# Designing a nanobody against a DUF1330 protein

The target is a DUF1330 domain-containing protein from Pseudomonadota: MSAYVIVEITDKDEAAKATYAKAAMSVVESFGGIFVARGPVSVLHGAGTFERGLVIEFADREAALTWYNSPEYQALIEGRDIAFDSRFVLIG

The starting nanobody, numbered sequentially along its chain: QVQLQESGGGLVQAGGSLRLSCAASGSTDGITAMGWYRQAPGKEREFVAAIFPGDYIVYRDSVKGRFTISRDNAKNTVYLQMNSLKPEDTAVYYCAAFLSEDRKRSIYWGQGTQVTVSS

Predicted structure:
């Protein structure tokens, strides 16, 4: 059963964003993740401060956690946190 | 099956350099990334560096600026240039090939090559 990582972000630093995004995309894809949605965020109800979002589909929950906890992805997090304020949530 | 053959390990003085090579053979069509891990005595195997499609490279923080990973796609070979070696770099270095099987990552490991850095 597929699992989904919901990512919400607000940009902070354009150079860090460009660097992180290219590397992170390649790492996600090597773990079998597929980007199934992305775009601006509009809050329909509830509190929210993030401006853009994306959805990553994985084959199952284990695949998503394996990607997120991998040393390859974890090594990118410092650059991610310079580039964005972000929230990552796993559903599935 | 994927077979990985590492070479280039050895004994070196602190501050010295070594260059590791790893050639992949067999069913290599599914390889999505290649990299290096290492395991010191009494410790768990740890990530060192990997190179992903599009030549995107990730390093463990403790080796950034000292180690350089590169590859030759025509030969299915990955290299690790290790400069400014320290005694804490002493470990068995394992080549890793990452494959996507049923949209999940699988890792194939080499046999390992010993790197010993004397103080």
């Amino acid at each position: 059963m597929s699992a989904y990582v919901i990512v919400e972000i607000t940009d902070k630093d354009e150079a860090a964003k460009a660097t992180y995004a290219k590397a992170a995309m390649s790492v996600v894809e090597s773990f079998g993740g597929i980007f199934v949605a992305r775009g601006p965020v509009s809050v329909l109800h509830g509190a929210g401060t993030f401006e853009r979002g994306l959805v990553i589909e994985f084959a199952d929950r284990e695949a998503a956690l394996t990607w997120y906890n991998s040393p390859e992805y974890q090594a990118l997090i410092e650059g991610r946190d310079i580039a964005f304020d972000s929230r990552f949530v796993l559903i599935g | 099956q994927v077979q990985l053959q590492e070479s280039g390990g050895g004994l070196v003085q602190a501050g010295g350099s070594l260059r590791l090579s790893c050639a992949a053979s067999g069913s290599t069509d599914g390889i999505t990334a290649m990299g290096w891990y290492r395991q010191a005595p009494g410790k768990e195997r740890e990530f060192v560096a990997a190179i992903f499609p599009g030549d995107y490279i990730v390093y463990r923080d403790s080796v950034k600026g000292r180690f350089t990973i590169s590859r030759d796609n025509a030969k299915n070979t990955v290299y690790l240039q290790m400069n400014s070696l320290k005694p804490e770099d002493t470990a068995v270095y394992y080549c890793a090939a990452f494959l996507s099987e049923d949209r999940k990552r699988s890792i194939y490991w080499g046999q390992g090559t010993q790197v010993t850095v004397s103080s």

Every structure and effect described here rests on a computed prediction of the interface, not on measurement.

## 1. P53S, Y56H, R103L, R105G

What happens with P53S and Y56H in the binder's CDR2 loop, plus R103L and R105G in CDR3? The mutant comes out far behind in the prediction, with no reliable placement. The two arginines it gives up form salt bridges to target E57 and E72. Losing them may hurt, but four simultaneous substitutions leave the cause open.

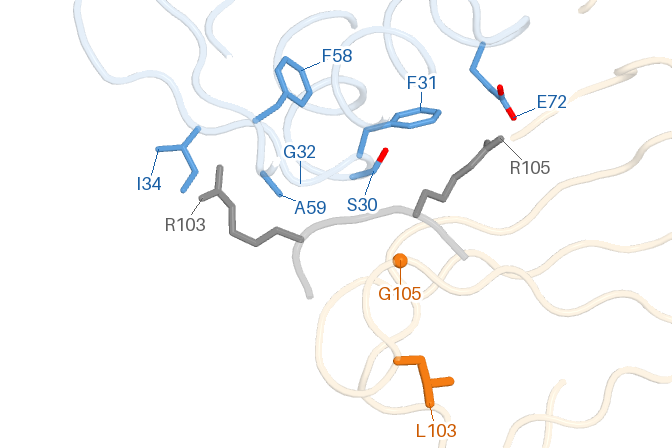
R103L and R105G overlaid on the template's pose, with old side chains gray, new ones orange, and target residues including F31, I34 and E72 blue. In every panel, a dashed line is a polar contact in that particular model; some don't hold up in repeat predictions, and the text doesn't count them.

## 2. Y56Q, R103F

How do Y56Q and R103F fare? They are predicted to destabilize the complex severely, leaving its arrangement uncertain. In the template, still the starting design, Y56 lies against target helix residues K22, A23 and S26. Glutamine offers less nonpolar surface there, while phenylalanine cannot reproduce R103's hydrogen bonds to the target backbone.

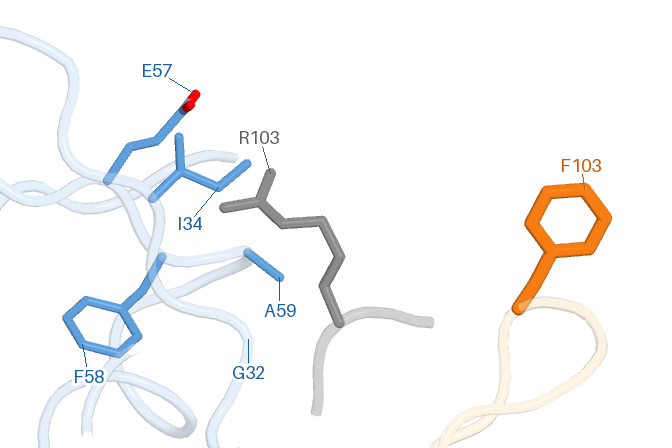
R103F overlaid on the template's pose near target G32, I34 and E57.

## 3. G54D

Is there room for G54D alone in CDR2? This mutant falls far behind in the prediction and cannot be placed with confidence. G54 has no steady target contact, so contacts do not explain the result. Perhaps the loop needs a backbone shape that glycine adopts more easily.

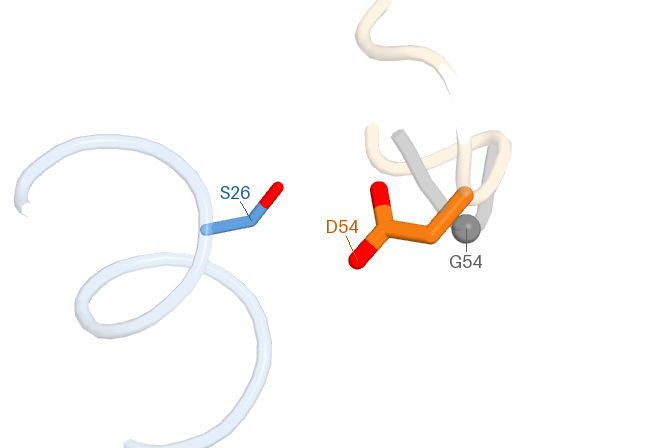
G54D overlaid on the template's pose beside target S26.

## 4. V58Y, F98E, S100T, R105D

What about V58Y in CDR2 with F98E, S100T and R105D in CDR3? Strong destabilization is predicted, and no dependable pose emerges. Binder V58, F98 and R105 all touch target E72 in the template. Putting two acidic side chains near that glutamate plausibly turns attraction into repulsion.

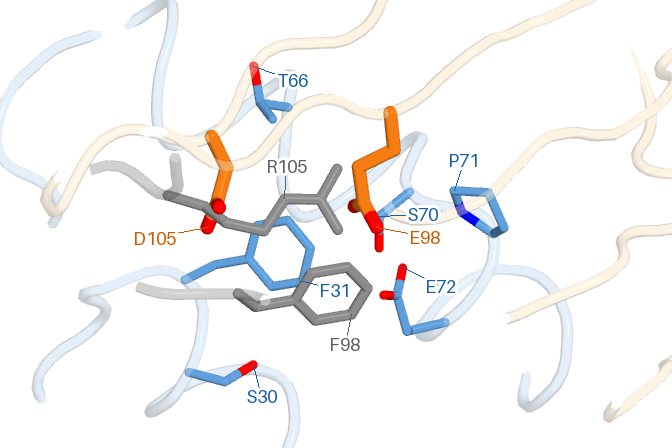
R105D and F98E with target F31, T66, P71 and E72.

## 5. S100L, R105Y

Suppose CDR3 takes S100L and R105Y: which way does it go? The mutant comes out ahead in the prediction and becomes the template. Where serine only grazes the target, L100 rests against target G32. Y105 gives up the salt bridge to target E72 but keeps target F31 and adds T66.

Binder F98 also reaches target F31, while R103 loses its hydrogen bond to the target's G32 backbone. Added packing seems to outweigh the polar losses, though neither substitution can be credited alone.

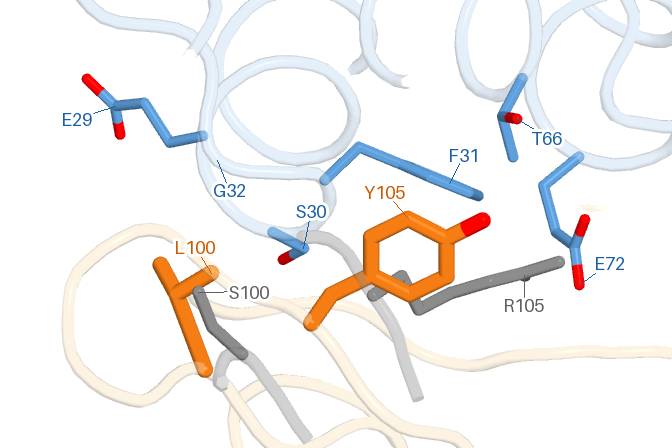
R105Y and S100L with target F31, G32, T66 and E72.

## 6. F52M, Y59H, L100N, Y105S

What follows from F52M and Y59H in CDR2, together with L100N and Y105S? The prediction puts this mutant far behind, in a different pose. Binder F52 spans target S26, V27, S30 and E72, whereas methionine meets only P71 and E72. Binder H59 and N100 have no steady partners and S105 makes only glancing contact, suggesting that both loops lose packing.

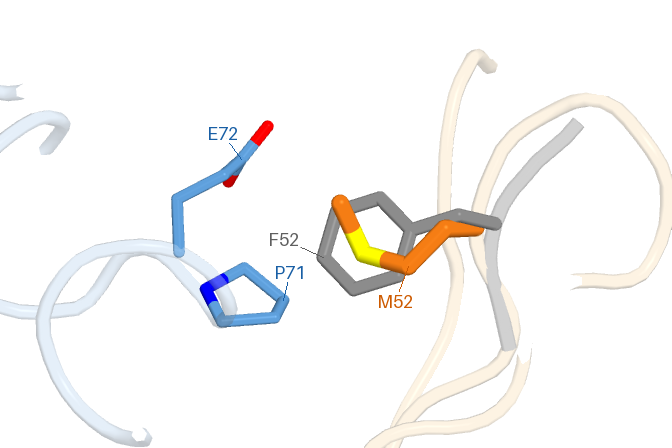
F52M near target P71 and E72, with the old binder overlaid on the new pose.

## 7. T32I, F52Y, R103Q, Y105I

Where does T32I in CDR1 lead when joined by F52Y, R103Q and Y105I? The set is predicted to destabilize the complex greatly, and its geometry is unresolved. Binder T32 lies against target S30, and isoleucine removes its hydroxyl. Tyrosine adds one at position 52, where space may be tight, and glutamine removes R103's charge. Any of these could contribute.

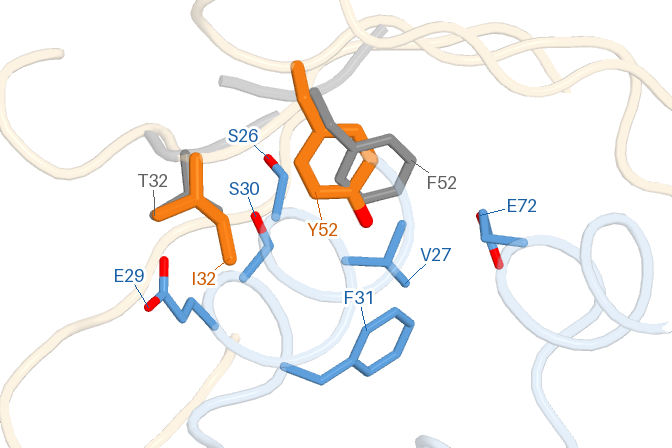
F52Y and T32I overlaid on the template's pose near target V27, S30 and E72.

## 8. F52L, P53E, V58A, R103F

Do F52L, P53E, V58A and R103F help or hurt? They land far behind in the prediction, and the binder shifts position. Like methionine earlier, L52 touches only target P71 and E72. The backbone hydrogen bond from binder position 53 to target S26 disappears, and A58 and F103 make no lasting contact. Smaller side chains at 52 and 58 may underfill the original site.

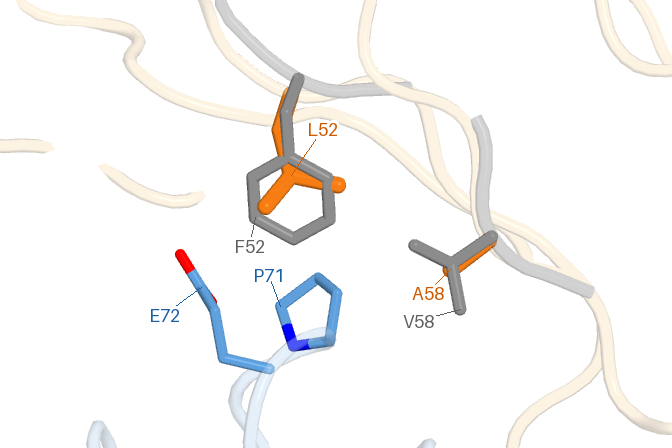
F52L and V58A near target P71 and E72, with the old binder overlaid on the new pose.

## 9. Y56D, R103L

What should we expect from Y56D with R103L? The pair is predicted to be strongly destabilizing, with no trustworthy placement. Aspartate puts a charge where tyrosine covers target A23, and leucine cannot form a salt bridge with target E57. Their effects cannot be separated here.

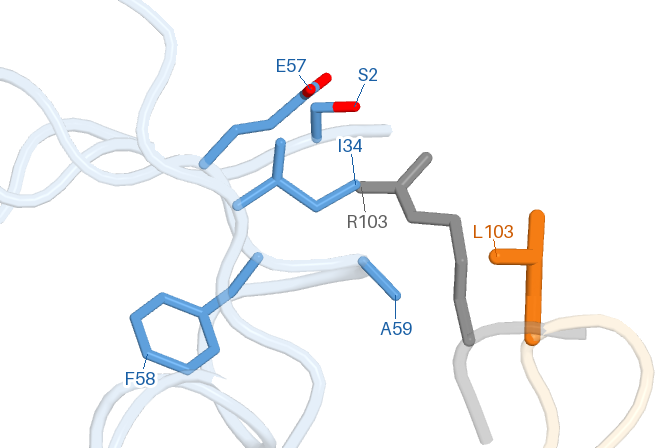
R103L overlaid on the template's pose near target I34, E57 and A59.

## 10. P53R, Y105F

How does the complex respond to P53R and Y105F? It comes out far behind in the prediction, without a settled pose. Y105F removes only a hydroxyl from the ring lying against target F31 and T66. P53R replaces a rigid residue whose backbone bonds to target S26, so a loosened CDR2 is a plausible but unproven cause.

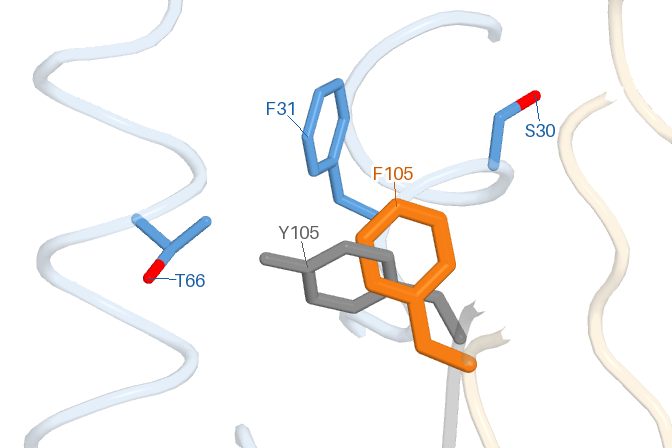
Y105F overlaid on the template's pose beside target S30, F31 and T66.

## 11. A50K

And A50K by itself, in CDR2? It is predicted to destabilize the complex sharply, leaving the binder's position unclear. Alanine just brushes target E72, so lysine might seem to offer a salt bridge. The result suggests instead that this spot cannot accommodate a long, charged side chain.

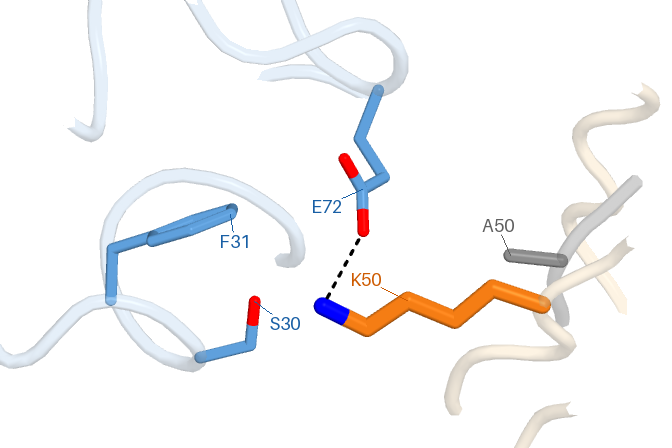
A50K with target S30, F31 and E72.

## 12. Y56V

What does Y56V do on its own? It is predicted to stabilize the complex and joins the template. Valine keeps tyrosine's contacts with target K22, A23 and S26, and binder L100 gains contact with target S30. An aromatic ring is evidently unnecessary here. The unchanged local partners do not explain the gain, though a compact, branched side chain may fit the helix more easily.

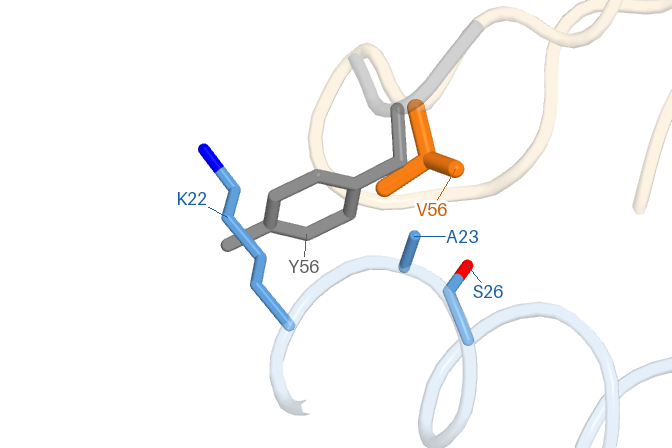
Y56V with target K22, A23 and S26.

## 13. V58Y, Y105A

Can the binder use V58Y paired with Y105A? The mutant trails far behind in the prediction and has no convincing pose. Tyrosine may crowd the place where V58 meets target E72, while alanine removes the ring that covers target F31 and T66.

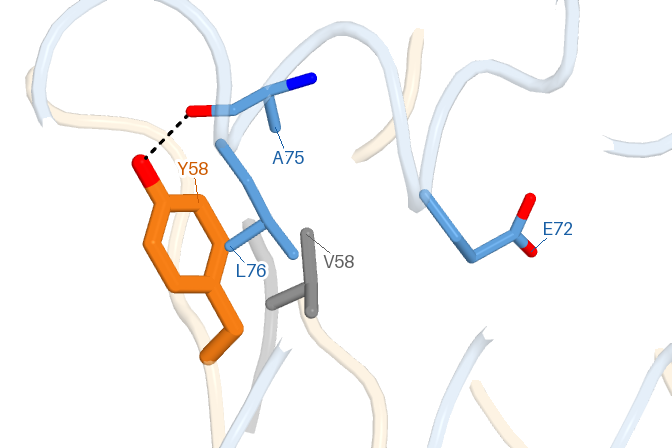
V58Y with target E72, A75 and L76.

## 14. V58Y, Y59L, L100K, Y105N

What if V58Y comes with Y59L, L100K and Y105N? A large destabilization is predicted, with the placement again uncertain. Binder Y59 only skims target A75, so it has little contact to lose. Crowding at 58 remains a suspect, as does a charge replacing L100 against target S30, F31 and G32. Asparagine's own effect at 105 is hidden among these.

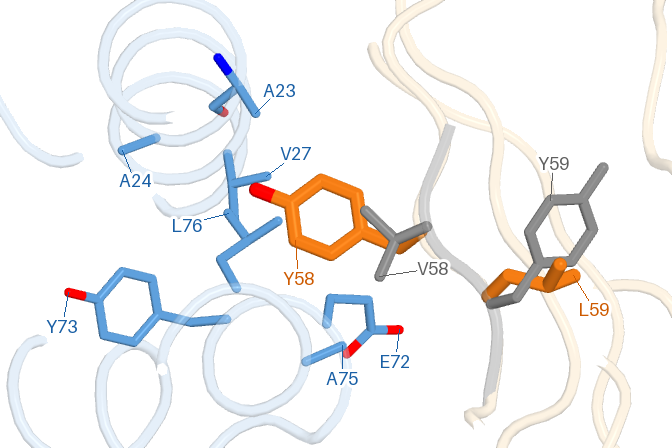
V58Y and Y59L overlaid on the template's pose near target E72, A75 and L76.

## 15. T32R, K104R, Y105N, I107R

How do T32R in CDR1 and K104R, Y105N and I107R in CDR3 turn out? The mutant comes out ahead in the prediction, and all four substitutions enter the template. Where isoleucine has no steady contact, R107 forms a salt bridge with target E72. R104 keeps the bridge to target D60 and adds packing against A59. R32 still meets target S30, and N105 retains target F31 but loses T66.

Elsewhere, binder Y37 gains target P71, binder R103 loses its bridge to target E57, and binder D61 approaches the like-charged target E78. The new charge pair may help offset these costs, but no substitution is isolated. Y105N also appears in mutant 14, a reminder that a losing combination does not condemn each member.

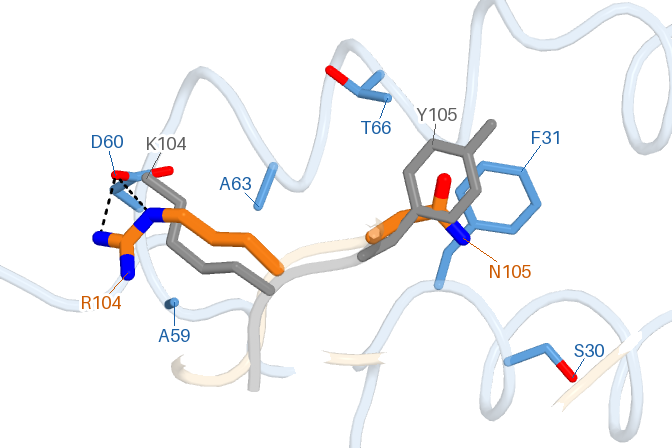
Y105N and K104R with target F31, A59, D60 and T66.

## 16. R32N, F52D, P53T, D102S

What comes of R32N, F52D, P53T and D102S, spread across all three loops? They are predicted to destabilize the complex heavily, and no clear pose results. Binder F52 now lies against target V27, S30, F31 and E72, probably a poor environment for aspartate. R32 and P53 also contact the target and may contribute, whereas D102 scarcely reaches target A59.

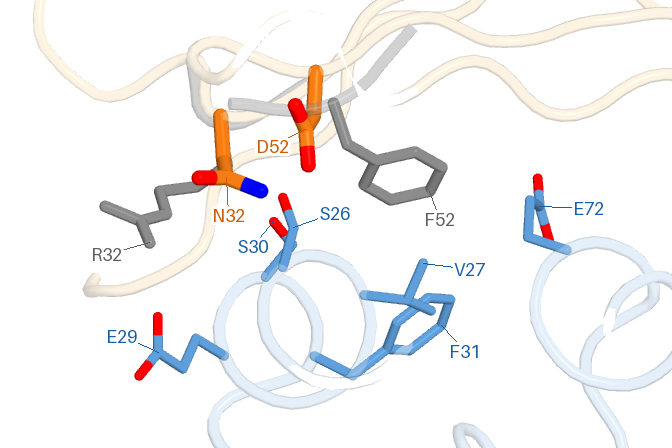
F52D and R32N overlaid on the template's pose near target V27, S30, F31 and E72.

## 17. P53Y, V58R, D102R, R104L

Where do P53Y, V58R, D102R and R104L leave the design? It ends up far behind in the prediction, with no reliable orientation. Arginine may be too long for V58's place against target E72 and L76, and leucine cannot keep the salt bridge to target D60. The lost proline and the charge reversal at 102 further cloud the cause.

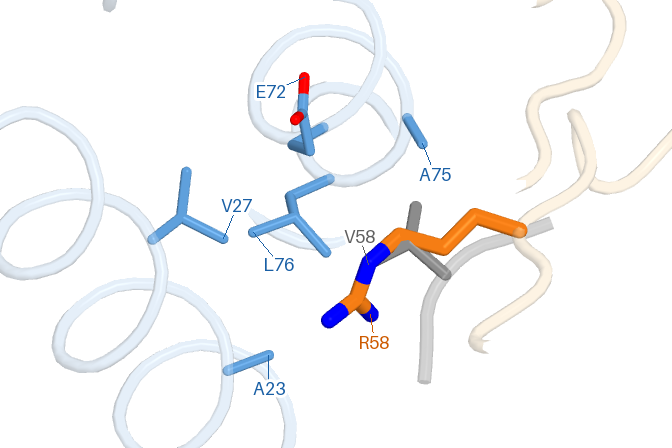
V58R with target V27, E72 and L76.

## What does this target want from a binder?

The best design is mutant 15, which comes out far ahead of the start in the prediction and has a confidently modelled interface. It carries T32R, Y56V, S100L, K104R, R105N and I107R: QVQLQESGGGLVQAGGSLRLSCAASGSTDGIRAMGWYRQAPGKEREFVAAIFPGDVIVYRDSVKGRFTISRDNAKNTVYLQMNSLKPEDTAVYYCAAFLLEDRRNSRYWGQGTQVTVSS

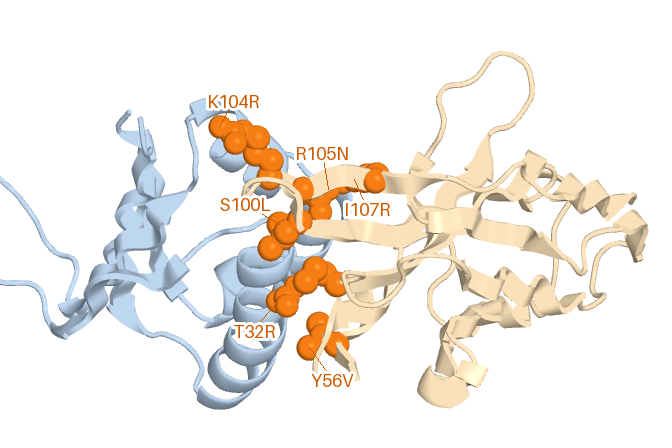
The whole final complex, with the target pale blue, the binder pale orange and side chains that differ from the start as orange spheres.

The predictions favor nonpolar packing against the target's helices. Binder F52 spans target V27, S30, F31 and E72, with compact V56 against A23 and V58 against E72 and L76. Valine at 56 is the only gain shown by a single substitution. In CDR3, leucine at 100 covers target F31 and G32, while position 105 can contact F31 with arginine, tyrosine or asparagine.

They also favor well-placed positive partners for the target's acids: binder R104 for D60 and R107 for E72. Target E72 is a hub, receiving a hydrogen bond from binder Y37 and packing from F47 and F98, three aromatics never varied here.

The clearest things to avoid in the binder are lysine at 50 and aspartate at 54, where the predictions prefer alanine and glycine. Every mutant replacing F52, P53, V58 or R103 also falls far behind, as does the one placing acids at 98 and 105. Those substitutions always come with others, so keeping the four residues and avoiding negative charge near target E72 are cautious readings of the predictions.